Scientist: Our target is a 3-beta hydroxysteroid dehydrogenase/isomerase domain-containing protein from Mesangiospermae, possibly just one domain of it. A 63-residue minibinder is modelled against a site made of helices and loops.

The target sequence is: MGLRRKRCGSEADGSDRHLVSIEMEDWAEAAWGLGRLGSTLVERLLQRGYTVHAAVQHHDELQFNGLASDNKKLKIFHSDPYDYQSIVDALKGCSGLFYTFEPPKDQPSYDEFMAEVEVRAAHNVLEACAQTETMEKVVFTSSVTAVVWRDDRKSTASDLDERHWSDINFCRKYKLWHAVSKTLAEKTAWALAMDRGVNMVSINAGLIMGPDLSITNPYLKGAAEMYEDGVLVTVDLNSLVEAHICVYEDISSYGRYLSFNHVINRHEDAIKLAQMLTSSAPMLPQSCDQEMKIIQQRISNKKLNKLMVNFQVGSDENSS

The starting binder is: LEPLSNVQILEKLEDAKEAGDDKAILEVMQGYKAELSFFFKASIKNLFKDSKNQGIKEFLAFI

Backbone model:
Amino acid sequence: MGLRRKRCGSEADGSDRHLVSIEMEDWAEAAWGLGRLGSTLVERLLQRGYTVHAAVQHHDELQFNGLASDNKKLKIFHSDPYDYQSIVDALKGCSGLFYTFEPPKDQPSYDEFMAEVEVRAAHNVLEACAQTETMEKVVFTSSVTAVVWRDDRKSTASDLDERHWSDINFCRKYKLWHAVSKTLAEKTAWALAMDRGVNMVSINAGLIMGPDLSITNPYLKGAAEMYEDGVLVTVDLNSLVEAHICVYEDISSYGRYLSFNHVINRHEDAIKLAQMLTSSAPMLPQSCDQEMKIIQQRISNKKLNKLMVNFQVGSDENSS
Amino acid sequence: LEPLSNVQILEKLEDAKEAGDDKAILEVMQGYKAELSFFFKASIKNLFKDSKNQGIKEFLAFI
Repeated sequence: MGLRRKRCGSEADGSDRHLVSIEMEDWAEAAWGLGRLGSTLVERLLQRGYTVHAAVQHHDELQFNGLASDNKKLKIFHSDPYDYQSIVDALKGCSGLFYTFEPPKDQPSYDEFMAEVEVRAAHNVLEACAQTETMEKVVFTSSVTAVVWRDDRKSTASDLDERHWSDINFCRKYKLWHAVSKTLAEKTAWALAMDRGVNMVSINAGLIMGPDLSITNPYLKGAAEMYEDGVLVTVDLNSLVEAHICVYEDISSYGRYLSFNHVINRHEDAIKLAQMLTSSAPMLPQSCDQEMKIIQQRISNKKLNKLMVNFQVGSDENSS
Repeated sequence: LEPLSNVQILEKLEDAKEAGDDKAILEVMQGYKAELSFFFKASIKNLFKDSKNQGIKEFLAFI
């Protein structure tokens, strides 16, 4: 059976620095909502020695057939956000959860109904976490769109950061359904976590870069306004996966973390992104002077950057 | 003509498209064309990519 991996506890009073770390074979983590982010996260967790419960909808199962055949520490669970028992079964024996919502493939865009679906899924998952006796930490994937859509954002002198919440009434008025859905789901999860004593942190991701990115991506409704406001941010997939694992493994992690590694605030970068978003020839006017337009960044990810520095230095070596 | 943010202009265009009101689409596009940013032009081109209205097609080619 081998040794189960156990996270080091926090120092109680600081007088004794002996850290007891016991690796145990039965340590299992659950991942939910498995698009590209979830699939990459499962793969990376397996590479780090975790036993992983992957909760998938039926159509996602094919993504994991190769991983399941290659690694006996991967267990696949079929789960439905409206089937509470299926969620409980996937979490059984797990000491952590990485939760990401993925809309059904037959409805890839967001609307008011999808916001209701995402909220109910978050509620059911957090309730199931509260009933899972082994559960020690939840990493909840949210979005920068749960932060930036404030009616007063242009009148505020300081940068937006983890203290800020999108205004749900503003978002509903302008049919920013991705922002409505992410904000409501994250608020629901926080309310349950606080009420039920679930240790939760959130990763609020910028626009996730990838080969299938298009203008129909629901994050991108209002992208022009986010660009002009200095809050259009992107994150590459590997950096985002590392952020999830970092906040999971760091015992000092707490609250919300904005995750992005590029700000789209230069004219050249804006053109490159716009060209990636379309299937046609360049649609933006050619400009002769790229240097003339740099928009001031108005969003900060300093909180996560502090943790990520420590993660790079010693996270893999600190298990002994 | 009232000043509108990008999301407000997009809302007007979406409502006019849902109503099938090509005149309203053109009026909004022409009235706010000076406010169109790089990203907003991309969104408009995608929103109306299948339009059969000649005026809309000509506007999309212009921007």

Colleague: Binder helix 1 lies against target Y174, K175, K221 and E225. Helix 3 meets a more hydrophobic patch that includes target A223, Y227, L232, A270 and A274. All structures and effects here come from computational prediction, with nothing measured in a lab.

Scientist: Binder S37, in a loop, just grazes target A224. What's the binding verdict on S37Y?

Colleague: Unfavorable: weaker binding is predicted. The design has no reliable placement on the target, so I can only suggest that tyrosine is too bulky here. The starting binder remains our reference, the best design so far.

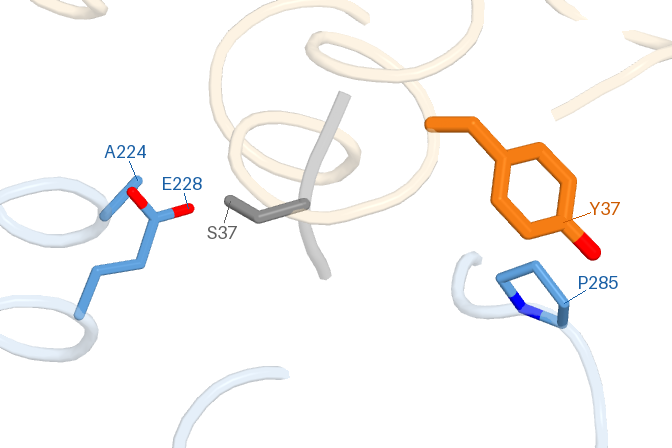
S37Y is overlaid on the reference pose, with the old side chain gray, the new one orange, and target A224, E228 and P285 blue. Only one of the repeated predictions is pictured each time, with dashes for its possible hydrogen bonds; the text goes by what most predictions agree on, which may be fewer bonds.

Scientist: Binder F38, on helix 3, rests against target H267 and L284. Is F38Q favorable or unfavorable for binding?

Colleague: Unfavorable in the prediction, so the reference stays. Glutamine's contacts are uncertain, but a polar amide probably makes a poor substitute for a nonpolar ring at this patch.

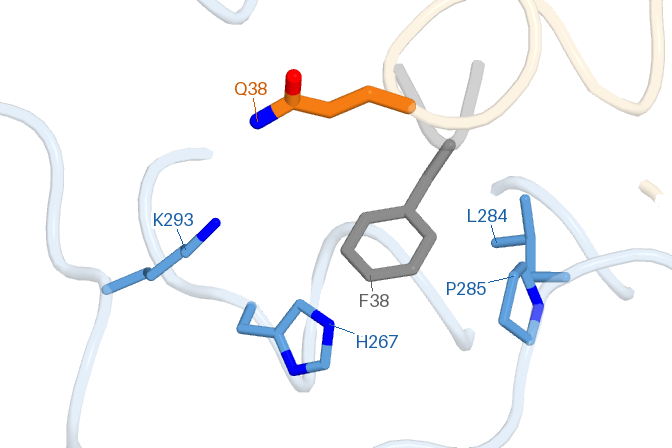
F38Q is overlaid on the reference pose near target H267, L284, P285 and K293.

Scientist: Would F38L, replacing that same ring, hurt the binder's grip?

Colleague: No, binding is expected to hold about steady. Leucine lies against target I271 and A274 instead, apparently an even exchange of hydrophobic contacts. The reference keeps F38.

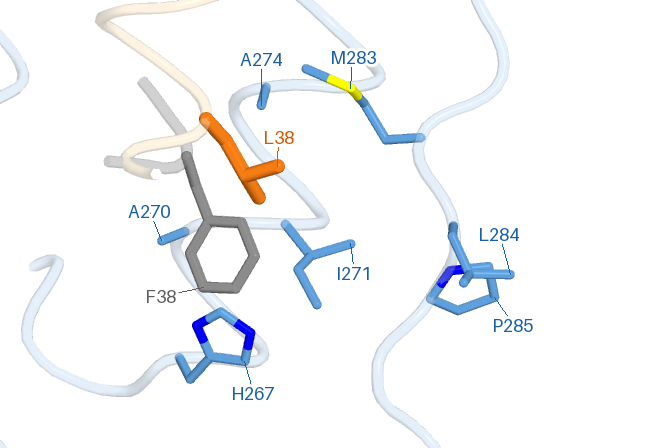
F38L is shown with nearby target residues, including H267, I271, A274 and L284.

Scientist: Might F38V, with a still smaller side chain, bind more poorly?

Colleague: No, it is predicted to bind better, and it becomes the reference. Valine sits against target A270 and A274. Taken with glutamine and leucine, this suggests that a compact nonpolar group fits best against those small alanines.

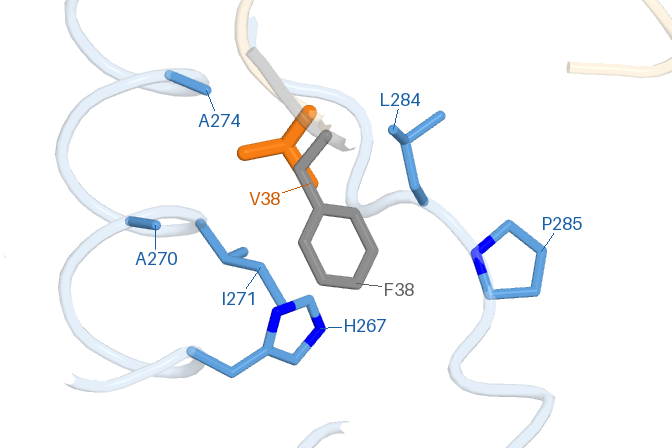
F38V is shown with nearby target residues, including H267, A270, A274 and L284.

Scientist: Binder L60, on helix 4, has no lasting contact with the target. Is L60A likely to gain or lose affinity?

Colleague: A large loss is predicted, with no dependable bound arrangement, so L60 stays. Interface contacts don't explain this. The leucine may support the binder's own fold.

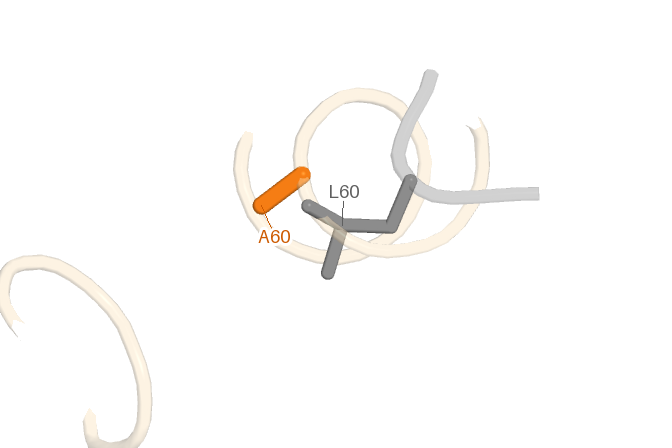
L60A is shown with no target residue close enough to draw.

Scientist: Binder N46, on helix 3, touches target I215. Is the N46I design a stronger binder than the reference?

Colleague: No, it is modelled as weaker and is set aside. Isoleucine reaches target I215, T216 and T278, and binder E11 gains a salt bridge to target K175. However, binder F39 loses contact with target L277, so the added contacts may come at the cost of how helix 3 sits.

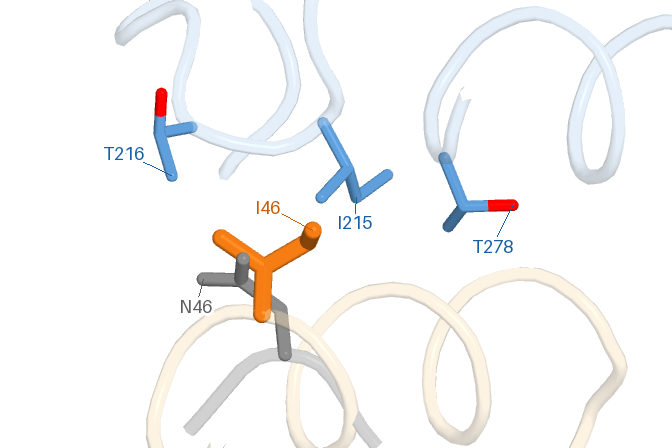
N46I is shown beside target I215, T216 and T278.

Scientist: Binder L4 is in a loop and makes no consistent target contact. What's the verdict on L4E?

Colleague: Unfavorable: predicted binding weakens, and the reference stands. Glutamate finds no regular partner on the target either, so the contacts leave this unexplained.

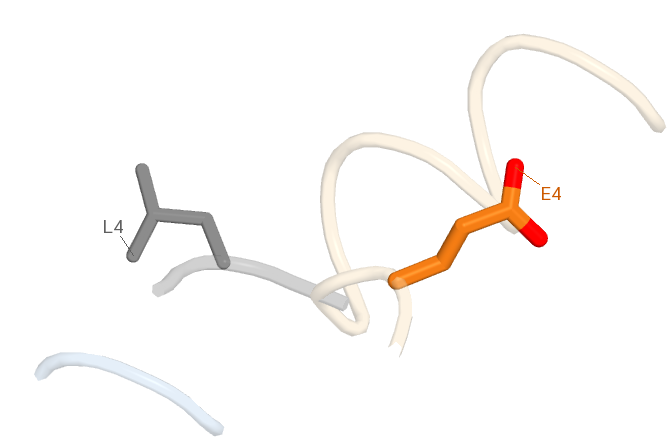
L4E is shown with the old binder overlaid on the new pose and no target residue in drawing range.

Scientist: L4K puts a positive charge in place of that same leucine. Is it favorable or unfavorable?

Colleague: Unfavorable, by the prediction, so L4 stays. Lysine doesn't settle on the target, and binder V7 loses its backbone hydrogen bond to target E225. Since both charges fare worse, leucine may help position the start of helix 1.

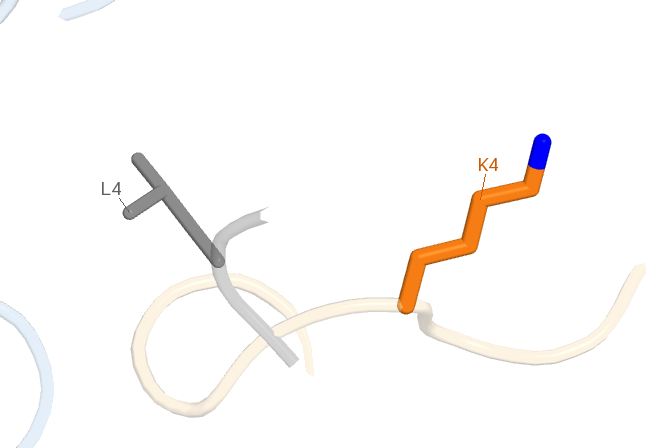
L4K is shown with the old binder overlaid on the new pose and no target residue near enough to draw.

Scientist: Binder P3, in a loop, has no regular target partner, while V38 meets target A270 and A274. Would P3L/V38M hurt the grip?

Colleague: Yes, predicted binding is far weaker, and neither mutation is kept. No trustworthy pose emerges. Methionine may fit less neatly than valine, or losing proline may loosen the loop, but their effects can't be separated.

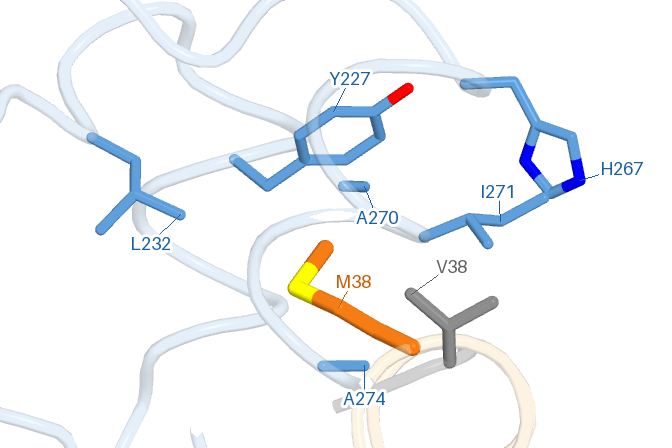
V38M is shown among target Y227, L232, H267, A270, I271 and A274.

Scientist: Back at binder L4, which lacks a steady target partner, might L4W bind more poorly?

Colleague: Yes, poorer binding is expected, so the reference is unchanged. Yet tryptophan touches target W149, R153, F170, Y174 and E225. Binder P3 also reaches target K154, and binder E11 forms a salt bridge with target K175. These gains don't explain the loss, though all three replacements could disturb a loop shape that leucine supports.

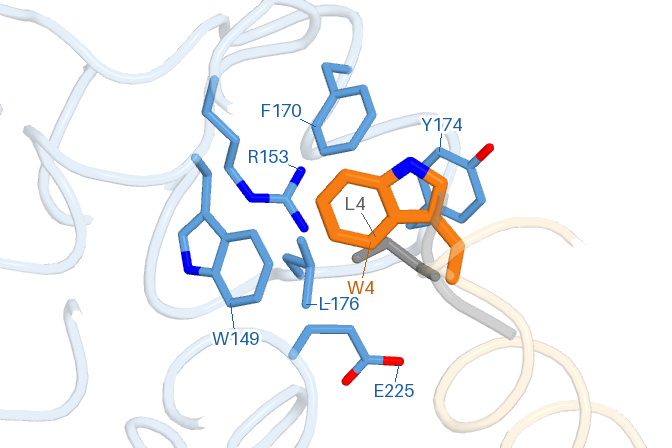
L4W is shown with target W149, R153, F170, Y174, L176 and E225.

Scientist: Binder S37 brushes target A224 and E228, and binder K45, on helix 3, only just reaches target L284. Is S37L/K45L likely to gain or lose affinity?

Colleague: It is predicted to lose a great deal, and both mutations are dropped. Its placement is uncertain. Crowding at position 37 would agree with the tyrosine result, but K45L could also be responsible.

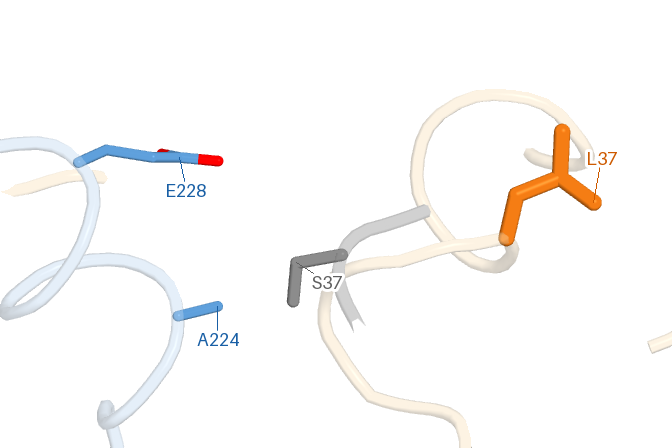
S37L is overlaid on the reference pose beside target A224 and E228.

Scientist: Binder F39, on helix 3, nestles among target A223, A224, Y227, L232, A270, L273, A274 and L277. Does F39R bind more strongly than the reference?

Colleague: No, far more weakly in the prediction, so F39 stays. There is no convincing bound pose. Burying arginine's charge in such a hydrophobic pocket is probably costly.

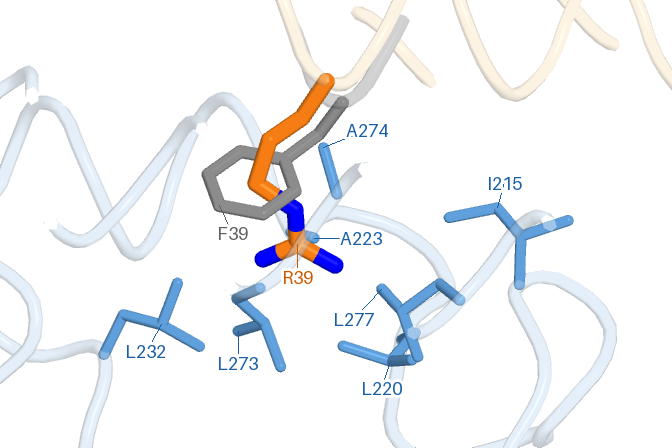
F39R is overlaid on the reference pose among target residues including A223, L232, L273, A274 and L277.

Scientist: Binder E11, on helix 1, skims target Y174, and binder N46 rests on target I215. What's the verdict on E11N/N46E?

Colleague: Favorable: stronger binding is predicted, making this the new reference. N11 hydrogen-bonds to the backbone of target Y174 and to target K221, and lies against K175. E46 contacts target I215 and T216, while binder V7 picks up target K221. Asparagine's short amide can both donate and accept hydrogen bonds, which may suit this spot, but neither mutation can be credited alone.

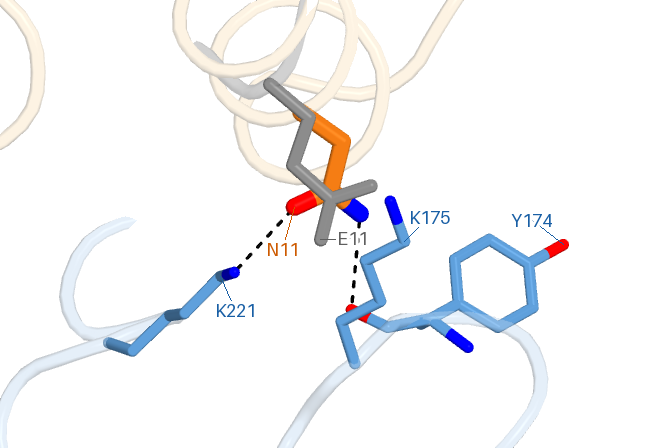
E11N is shown with target Y174, K175 and K221.

Scientist: Binder F39 still occupies its pocket around target Y227, L232 and L273. Is F39H favorable or unfavorable?

Colleague: Strongly unfavorable, as computed, and the reference holds. The design can't be placed with confidence. Histidine is aromatic but smaller and more polar, which suggests that a ring alone isn't enough.

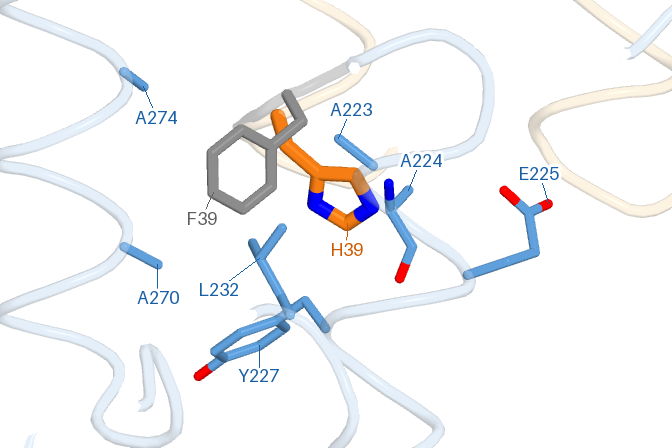
F39H is overlaid on the reference pose among target residues including A223, Y227, L232, A270 and A274.

Scientist: Its neighbor on helix 3, F40, has no persistent target contact. Would F40T hurt the grip?

Colleague: No, predicted binding improves greatly, and this becomes the reference. Threonine only grazes target A224, so direct contact hardly explains the gain. Removing a bulky ring may let the binder's helices settle into a better position.

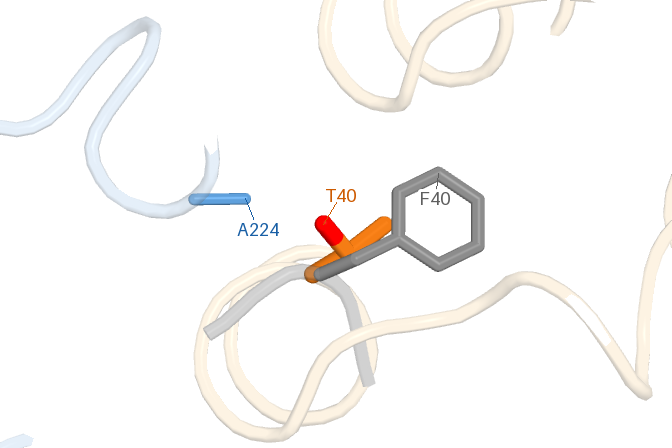
F40T is shown beside target A224.

Scientist: Binder F39 now contacts target A223, Y227, L232, A270, L273 and A274. Might F39G bind more poorly?

Colleague: Yes, far poorer binding is expected, so F39 is retained. Glycine makes only glancing contact with target I215, and binder V38 loses target A274. With no side chain, it presumably leaves the pocket empty. Like arginine and histidine, it points to a need for hydrophobic bulk.

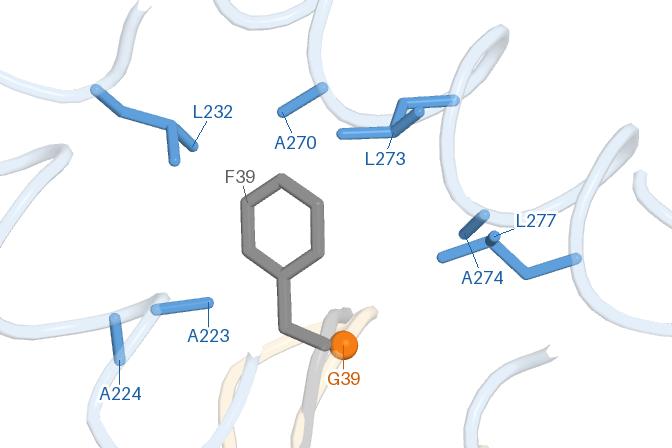
F39G is shown among target residues including A223, L232, A270, L273 and A274.

Scientist: Which design comes out best overall?

Colleague: The one carrying E11N/F38V/F40T/N46E. It has a confidently modelled interface and is predicted to bind far better than the start.

Its sequence is: LEPLSNVQILNKLEDAKEAGDDKAILEVMQGYKAELSVFTKASIKELFKDSKNQGIKEFLAFI

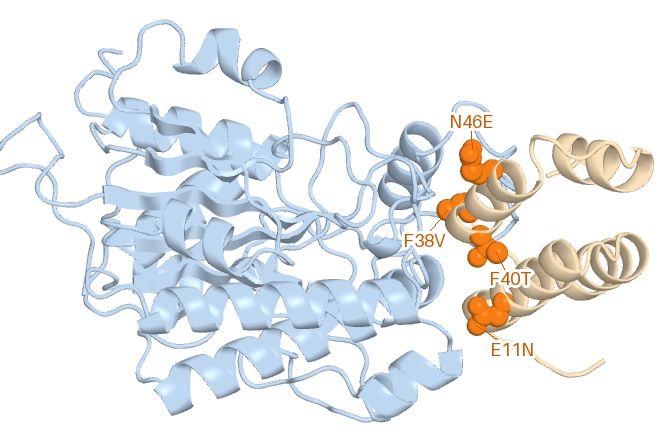
The whole final complex is shown with the target pale blue, the binder pale orange, and side chains that differ from the start as orange spheres.

Scientist: So what does this target want from a binder?

Colleague: On helix 3, the predictions favor phenylalanine at 39 to fill the hydrophobic pocket, and a compact valine at 38 against target A270, I271 and A274. Binder A42 and E46 extend that face to target I215, and threonine is much preferred to phenylalanine at 40.

On helix 1, the favored design is largely polar. Binder N6 and V7 make backbone hydrogen bonds to target E225, N11 links target Y174 and K221, and binder E14 and D15 form salt bridges with target K221 and K175, respectively. N11 and E46 are supported only as a pair.

The predictions argue against charge, polarity or an empty pocket at binder position 39, glutamine at 38, isoleucine at 46 and probably bulk at 37. They also favor keeping L4 and L60, even though neither steadily touches the target.